The binder covers a surface of a DUF4440 domain-containing protein from Pseudomonas where helices, strands and loops meet, mixing aromatic and aliphatic side chains with charged ones. The binder is a 63-residue miniprotein that faces this surface with two helices and the loop between them.

Target sequence: MKLKTGLACAALMLLTACGTFKPKSDDQIVTDRGEQRLQALKQGDYEKAYSFMSPTYRATSSLDRFKATVGRGAAMMQDYKVGEAKCEVDTCTLQVSANYHFLDKGARVPTKPMTVPRTNLERWIKVDGDWWFVKID

Starting binder: DDEEVIESFFDFMIDFLENDGDLDGSSPEEIKEFFKDMYNKLKKNYPDVNFEEYDELFEEILQ

Folding the sequences together gives this model.
Amino acid sequence: MKLKTGLACAALMLLTACGTFKPKSDDQIVTDRGEQRLQALKQGDYEKAYSFMSPTYRATSSLDRFKATVGRGAAMMQDYKVGEAKCEVDTCTLQVSANYHFLDKGARVPTKPMTVPRTNLERWIKVDGDWWFVKID
Amino acid sequence: DDEEVIESFFDFMIDFLENDGDLDGSSPEEIKEFFKDMYNKLKKNYPDVNFEEYDELFEEILQ
């Protein structure tokens, strides 16, 4: 006569999930995708990094070509932070800051270590409702 | 030694200019400013080095 107690616990878990959803703004979407792209670059997941490039870029540059352009930049970047996104209709800029620990080549640290802070603006465009990273010419 | 560090900077700059443009996404002018800033900080870290020939090479690479 005690089989009914387990059903009440399952209902409570469903109610918790429903109360937290809301749509993301364009700023939040670009910030989240920008973070995912930088994480992919840092992890060497270049297929995932490539998937953030615009449809036009992917139509004109293959994944194999994209991988062949990988240098040491992402490996030298440390302490990165994705900052503010500023969006206007179909374009966003996304602030990225990082420290480049220059001269960490060959696992040596010079007696005068150099850290170069950098802040740059990534450009993102909206195409058919989706946000894409773009290279500036 | 100090010259090795400076040569490592030039190797990194050339590699970045040849390879990382699409991943970085910044304009050519923004990348030039990044390397100008890095080079200036390098020179401050090695004040006993004569940068005269390195300055010429740096300008040649960035044109």

All structures here are computer models, and every effect on binding is predicted from them rather than measured. Each variant is built on and compared with the reference, the best design so far, which is initially the starting binder.

## Positions 12 and 34

What happens when F12T/F34I shrinks a phenylalanine in each binder helix?

Predicted affinity decreases. Binder T12 keeps target F102 but loses M76, while I34 keeps target R118 but loses Y100. Binder F35 picks up M76, yet the short, branched side chains probably cover this surface less well than the rings. The reference stays.

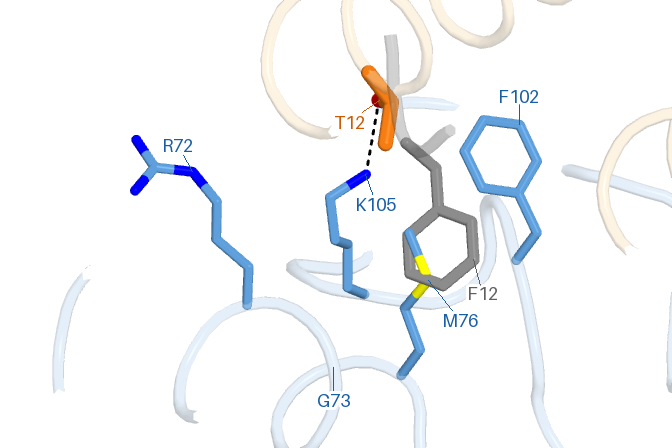
F12T near target M76 and F102, with the old side chain gray, the new one orange and target residues blue. Each close-up shows one of several predicted models, with close polar atoms joined by dashes; only those that persist from model to model count as bonds in the text.

## Positions 20 and 38

How does D20S/M38S fare, with serines in the loop and second helix?

It gives a predicted loss and is dropped. Binder D20 hydrogen-bonds to the backbone of target G71 and G73, whereas S20 has no lasting contact. Binder M38 rests against target F102 and V116, but S38 only grazes V116. Either shortening could be responsible.

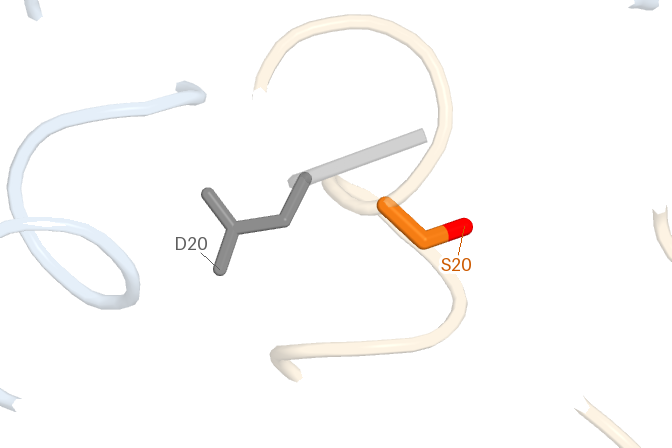
D20S, with the old binder laid onto the new pose and no target residue near enough to draw.

## Positions 11 and 38

What does D11N/M38F do by removing a first-helix charge and adding a second-helix ring?

Predicted affinity is essentially unchanged, so the reference stays. Binder D11 only brushes target R72 and K105, and N11 makes no steady contact. Binder F38 keeps target F102 and V116 and adds Y100, H101 and M114. A ring seems to fit here, although its wider reach brings the pair no net benefit.

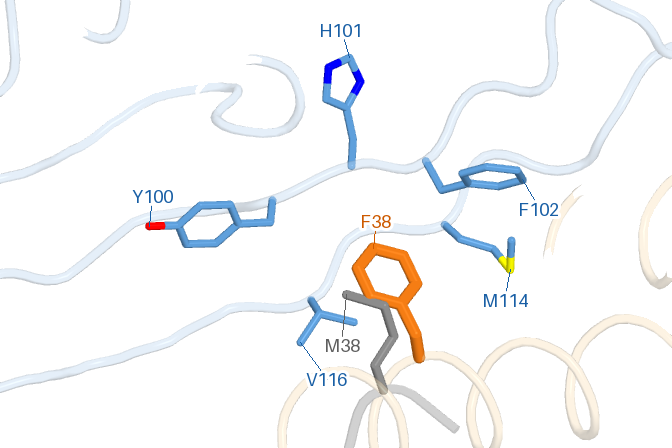
M38F among target Y100, H101, F102, M114 and V116.

## Positions 24 and 29

What follows when D24N/E29A removes two negative charges?

The result is a predicted gain, and this variant becomes the reference. In the binder loop, D24's salt bridge to target R118 gives way to N24 hydrogen bonds with target R37 and E122, plus one from its backbone to N120. An amide both donates and accepts hydrogen bonds, which may suit a site holding both charges. Second-helix position 29 has no steady contact before or after, though the replacements are not tested separately.

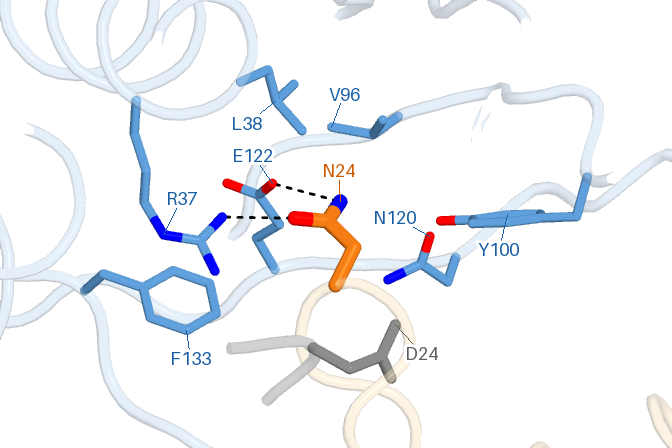
D24N beside target R37, N120 and E122.

## Positions 23 and 37

How does L23Y/D37E, enlarging a loop residue and a second-helix acid, compare?

Predicted affinity is much lower, and neither is kept. Binder L23 lies against target G73 and Y100. Y23 reaches further, to target L41, V70, A74 and M77, and hydrogen-bonds to Y100 and R37, but binder N24 loses its backbone bond to target N120. Binder E37 touches target V116 as D37 did. The tyrosine may disturb the loop in this pose, though the contacts do not settle the cause.

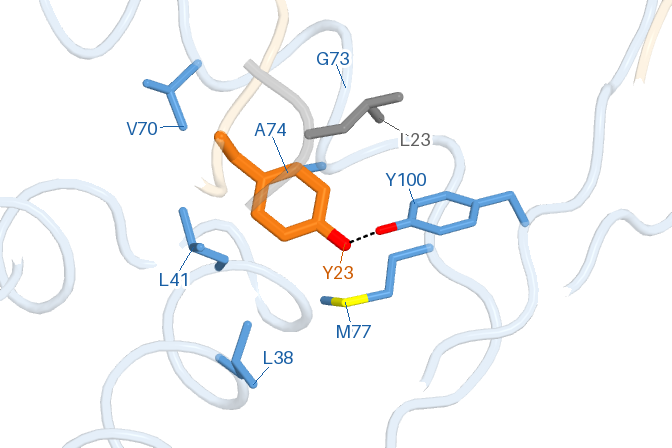
L23Y among target L41, V70, G73, A74, M77 and Y100.

## Positions 24 and 38

What comes of N24S/M38F, a shorter loop residue with a second-helix ring?

A large predicted loss rules it out, and no reliable pose emerges. Since M38F was tolerated alongside D11N, suspicion falls on N24S. Serine may be too short to bridge target R37 and E122 as binder N24 does.

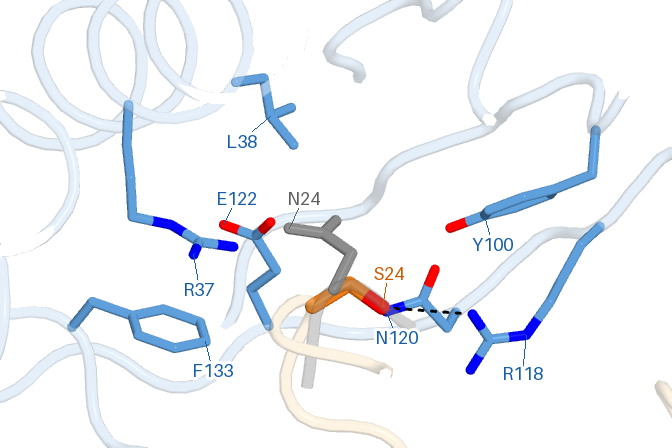
N24S with target R37, N120 and E122.

## Positions 19 and 25

What is the effect of N19V/G25Y, at the end of the first helix and in the loop?

Predicted affinity decreases sharply, the binder's placement is uncertain, and the variant is discarded. In the reference, binder N19 leans on target R72, and G25 skims target F133 and I136. Tyrosine might crowd that spot or restrict the loop, while valine is less suited to helices.

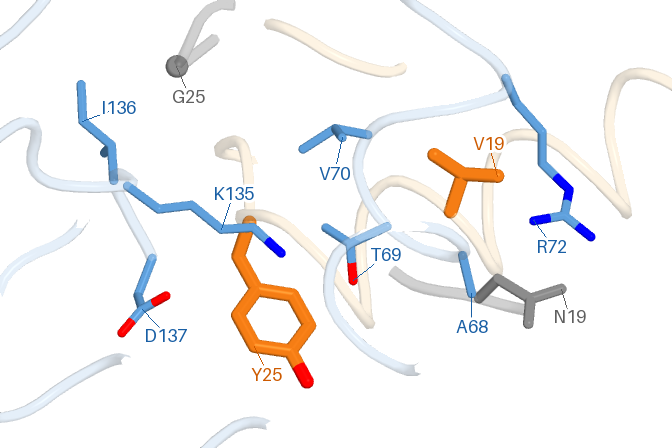
G25Y and N19V laid onto the earlier design's pose, near target T69, R72, K135 and I136.

## Positions 16 and 41

How does F16W/K41Y fare, with a bulky aromatic in each helix?

It brings a large predicted loss and is set aside. Binder W16 keeps F16's contact with target R72 and adds G73, which binder L23 loses. Binder K41 lies along target T115 and V116, whereas Y41 meets M114 instead. A flexible lysine may follow that strand better than a rigid ring.

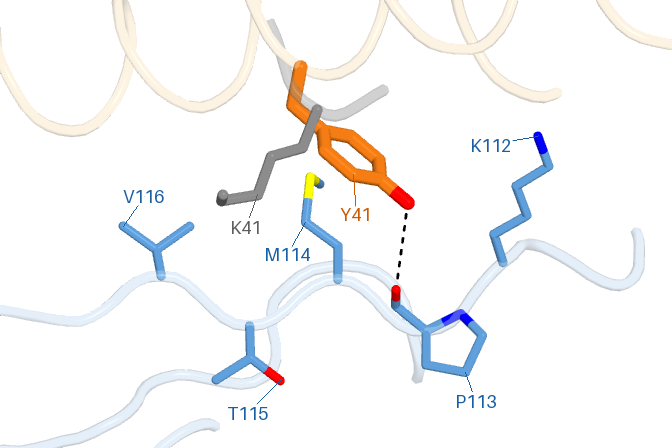
K41Y beside target M114, T115 and V116.

## Positions 21 and 46

What happens when G21K/Y46V alters two binder loops?

Predicted affinity is lower, leaving the reference in place. Binder G21 hardly meets target T69, while K21 hydrogen-bonds to the backbone of target A68 and rests on R72, which binder N19 releases. Position 46 goes from no steady contact to grazing target K112. A positive charge beside arginine, or lost glycine flexibility, could outweigh the new bond.

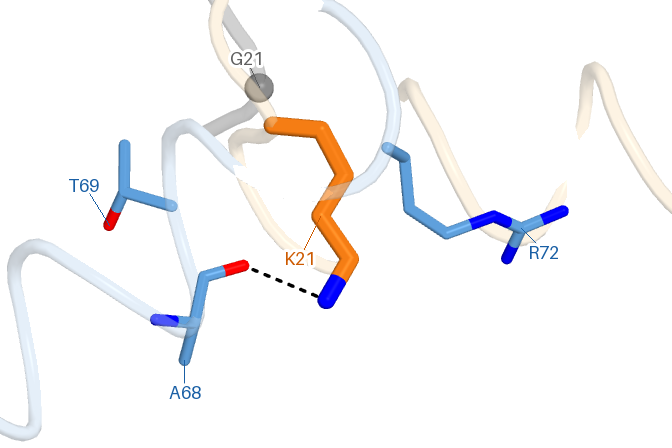
G21K near target A68, T69 and R72.

## Positions 9 and 34

What does F9L/F34W do, shrinking a first-helix side chain and enlarging a second-helix one?

Predicted affinity holds about level, and the reference stays. The pose shifts: binder position 9 moves from target F102 to M114, and W34 keeps only R118 of F34's partners, target M76, Y100, V116 and R118. Binder F12 takes up Y100 and V116, and D22 forms a salt bridge with R118, perhaps compensating.

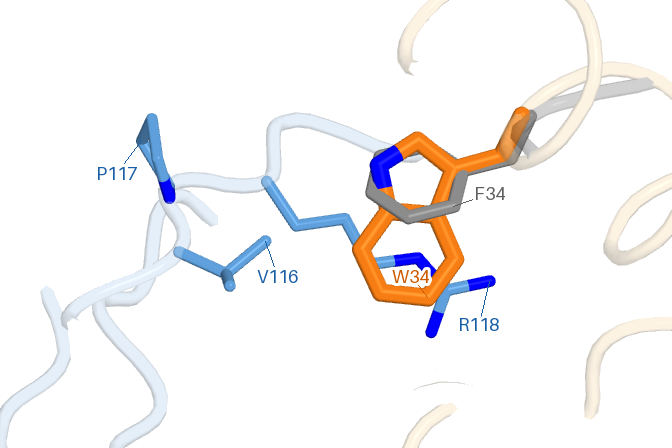
F34W near target V116, P117 and R118, with the old binder laid onto the new pose.

## Positions 8 and 34

How does S8G/F34I, trimming a residue in each helix, turn out?

It yields a predicted loss and is not retained. Binder G8 lacks S8's hydrogen bond to target D104, and glycine tends to loosen helices. Binder I34 keeps target Y100 and R118 but gives up M76 and V116. Both variants containing I34 fall behind, suggesting that this spot favors a broader side chain.

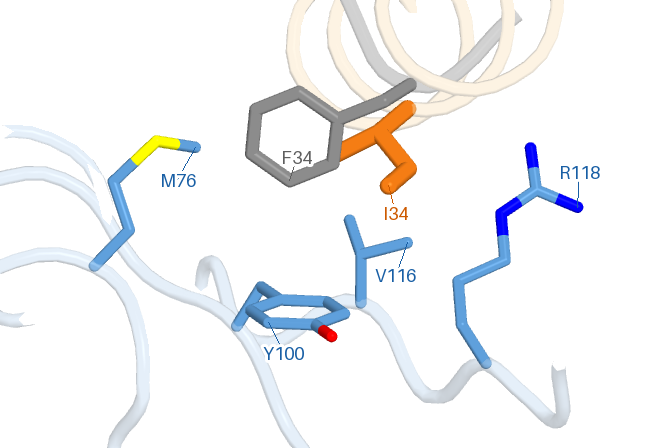
F34I facing target M76, Y100, V116 and R118.

## Positions 5 and 9

What follows from V5I/F9E, both in the first helix?

Predicted affinity decreases, so both are dropped. Binder V5 only skims target D104, and I5 has no persistent contact. Binder E9 still lies against target F102, but a carboxylate is probably a poorer partner for that nonpolar ring than phenylalanine.

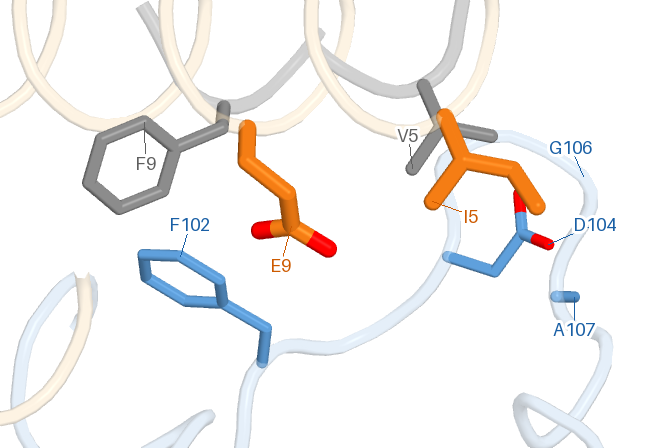
F9E and V5I near target F102 and D104.

## Positions 9 and 23

How does F9M/L23Y compare, trading a first-helix ring for one in the loop?

There is no appreciable change in predicted affinity, and the reference stands. Binder M9 preserves nonpolar contact with target F102. Y23 keeps target Y100 and exchanges G73 for R118, a different placement from that in L23Y/D37E. Tyrosine can therefore be tolerated, and the earlier loss may reflect its placement or D37E.

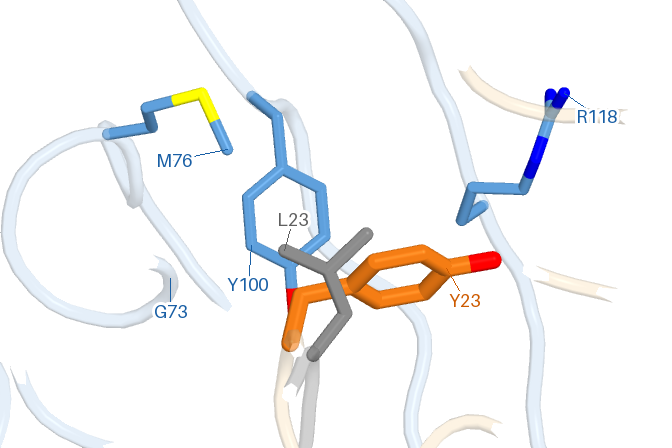
L23Y with target G73, M76, Y100 and R118.

## Positions 16 and 24

What happens when F16Y/N24I adds a first-helix hydroxyl and makes a loop residue nonpolar?

Predicted affinity falls steeply, and the variant is discarded. Binder Y16 rests on target R72 as F16 does. I24 contacts target L41, G73, A74 and Y100 and bonds to R37 through its backbone, but loses the bonds to E122 and N120. Together with the serine variant, this suggests that the amide matters.

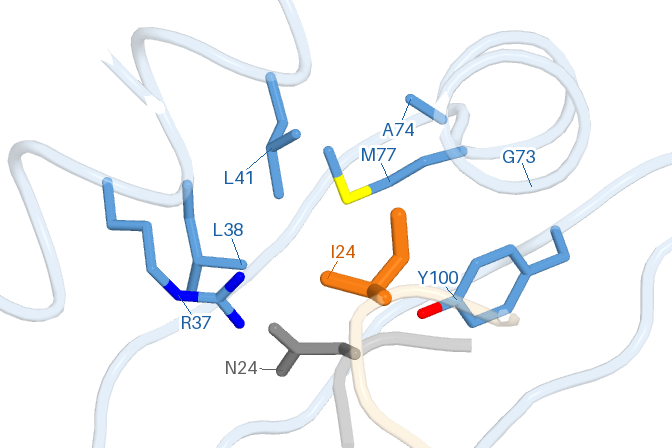
N24I among target R37, L41, G73, A74 and Y100.

## Positions 9 and 22

What does F9Q/D22T do, placing neutral polar residues in the first helix and loop?

A predicted loss leaves the reference unchanged. Binder T22 keeps D22's backbone bond to target T69 and its contact with K135, adding a second T69 bond but losing V70 and the negative charge near the lysine. Binder Q9 still meets target F102. Variants with polar residues at 9 fall behind while those with leucine or methionine hold level, hinting at a nonpolar preference.

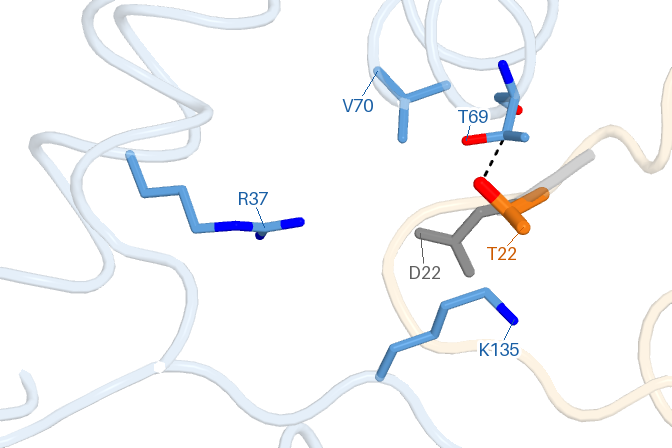
D22T beside target T69, V70 and K135.

## Positions 26 and 34

How does S26Y/F34Q fare, moving an aromatic from the second helix to the loop?

Predicted affinity is far lower, no dependable pose is found, and neither is kept. The pair removes the hydroxyl of binder S26, which bonds to target R118, and the F34 ring covering target M76, Y100, V116 and R118. Disturbing both R118 partners may be too much.

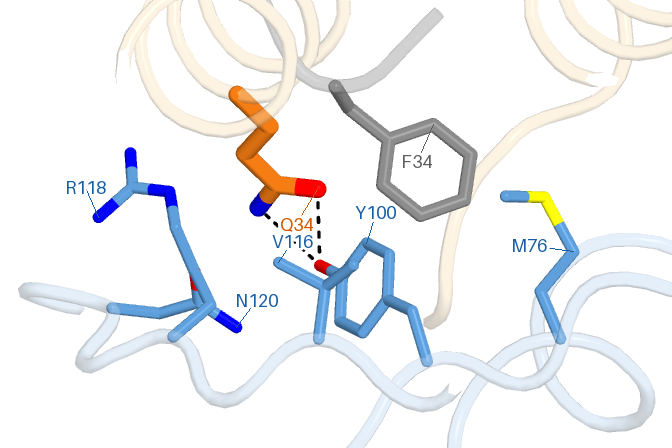
F34Q with target M76, Y100, V116 and R118.

## Positions 34 and 38

What results when F34W/M38W puts tryptophans on neighboring turns of the second helix?

Predicted affinity decreases, so the reference remains. Binder W34 loses target M76 but bonds to the backbone of P117, while W38 keeps target F102 and V116 and loses M114. The pose shifts, as in the other W34 variant, and binder D22 loses its backbone bond to target T69. Two such large rings may not fit without displacing the loop.

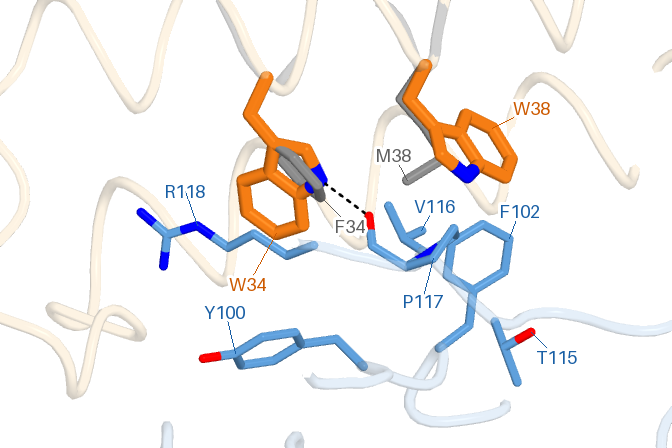
F34W and M38W near target Y100, F102, V116, P117 and R118, with the old binder laid onto the new pose.

## Positions 16 and 42

What is the effect of F16M/L42F, removing a first-helix ring and adding a second-helix one?

The pair gives a large predicted loss and is dropped. Binder M16 still touches target R72, and F42 meets target M114 as L42 does. Only binder N19's contact with R72 disappears, so the contacts do little to explain the drop.

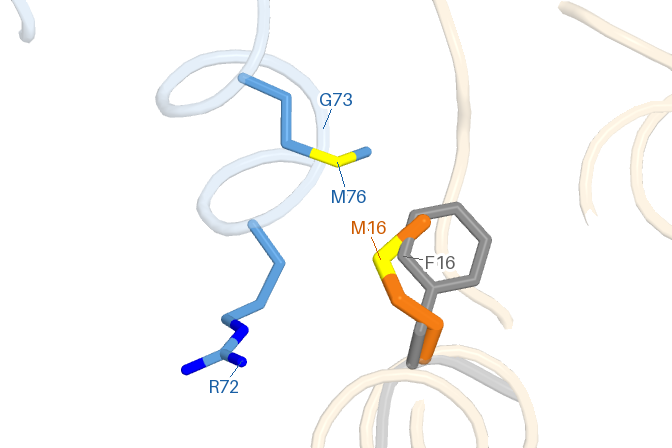
F16M near target R72, G73 and M76.

## Positions 15 and 48

What happens when D15E/D48E lengthens an acid in the first helix and another in a loop?

Predicted affinity increases, and this variant becomes the reference. Binder E15 keeps D15's salt bridge to target R72, while position 48 has no steady contact either way. Binder D11 gains a salt bridge to target K105, and S8 bonds to that lysine's backbone. Glutamate's reach and helix preference may help seat the first helix, though neither replacement is isolated.

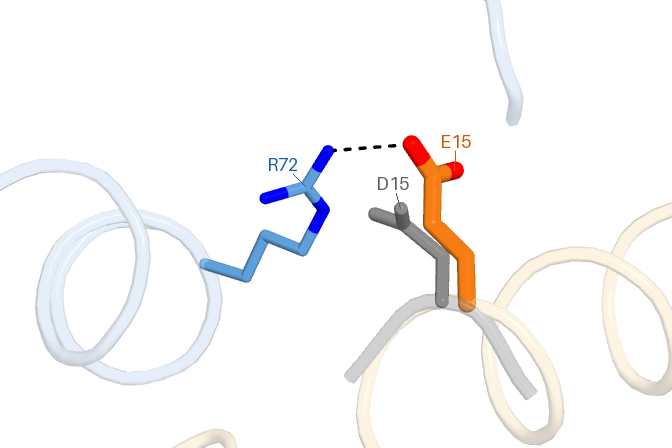
D15E beside target R72.

## The resulting design

The best design carries D15E/D24N/E29A/D48E. Its predicted affinity is much higher than the starting binder's, and its interface is modelled with confidence.

Final binder: DDEEVIESFFDFMIEFLENDGDLNGSSPAEIKEFFKDMYNKLKKNYPEVNFEEYDELFEEILQ

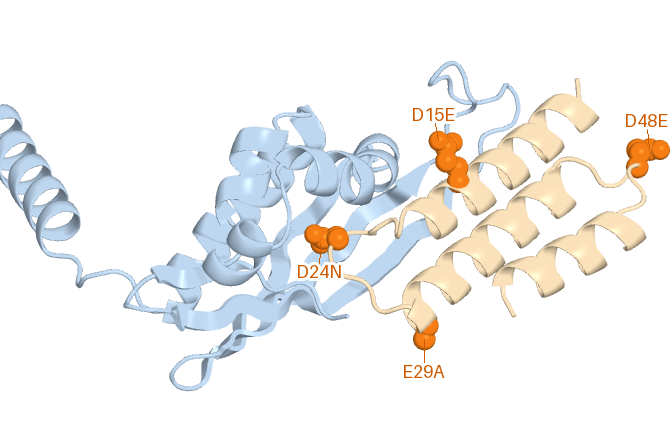
The whole final complex, with the target pale blue, the binder pale orange and side chains that differ from the start as orange spheres.

## What this target wants

Because replacements come in pairs, preferences at single positions are inferences. The predictions favor nonpolar cover over target M76, Y100, F102, M114 and V116, supplied by binder F9, F12, L23, F34, M38 and L42. Phenylalanine looks best at 12 and 34, whereas 9 appears to tolerate leucine or methionine, and 38 phenylalanine.

Around this patch, the predictions favor matched polar partners: binder N24 between target R37 and E122, S26 at target R118, and acids at binder 11, 15 and 20 facing target K105, R72 and R65. Binder D22 holds the backbone of target T69, and flexible K41 follows the strand at target T115. Binder F16 on target R72 is worth keeping, since every variant replacing it shows a large predicted loss.

The predictions argue against polar residues at binder 9, smaller ones at 12, 34 or 38, serine or isoleucine at 24, paired tryptophans at 34 and 38, and bulk in place of loop G21, G25 or S26. Extra contacts alone are a poor guide to predicted affinity, especially when they come at the expense of the loop's hydrogen bonds.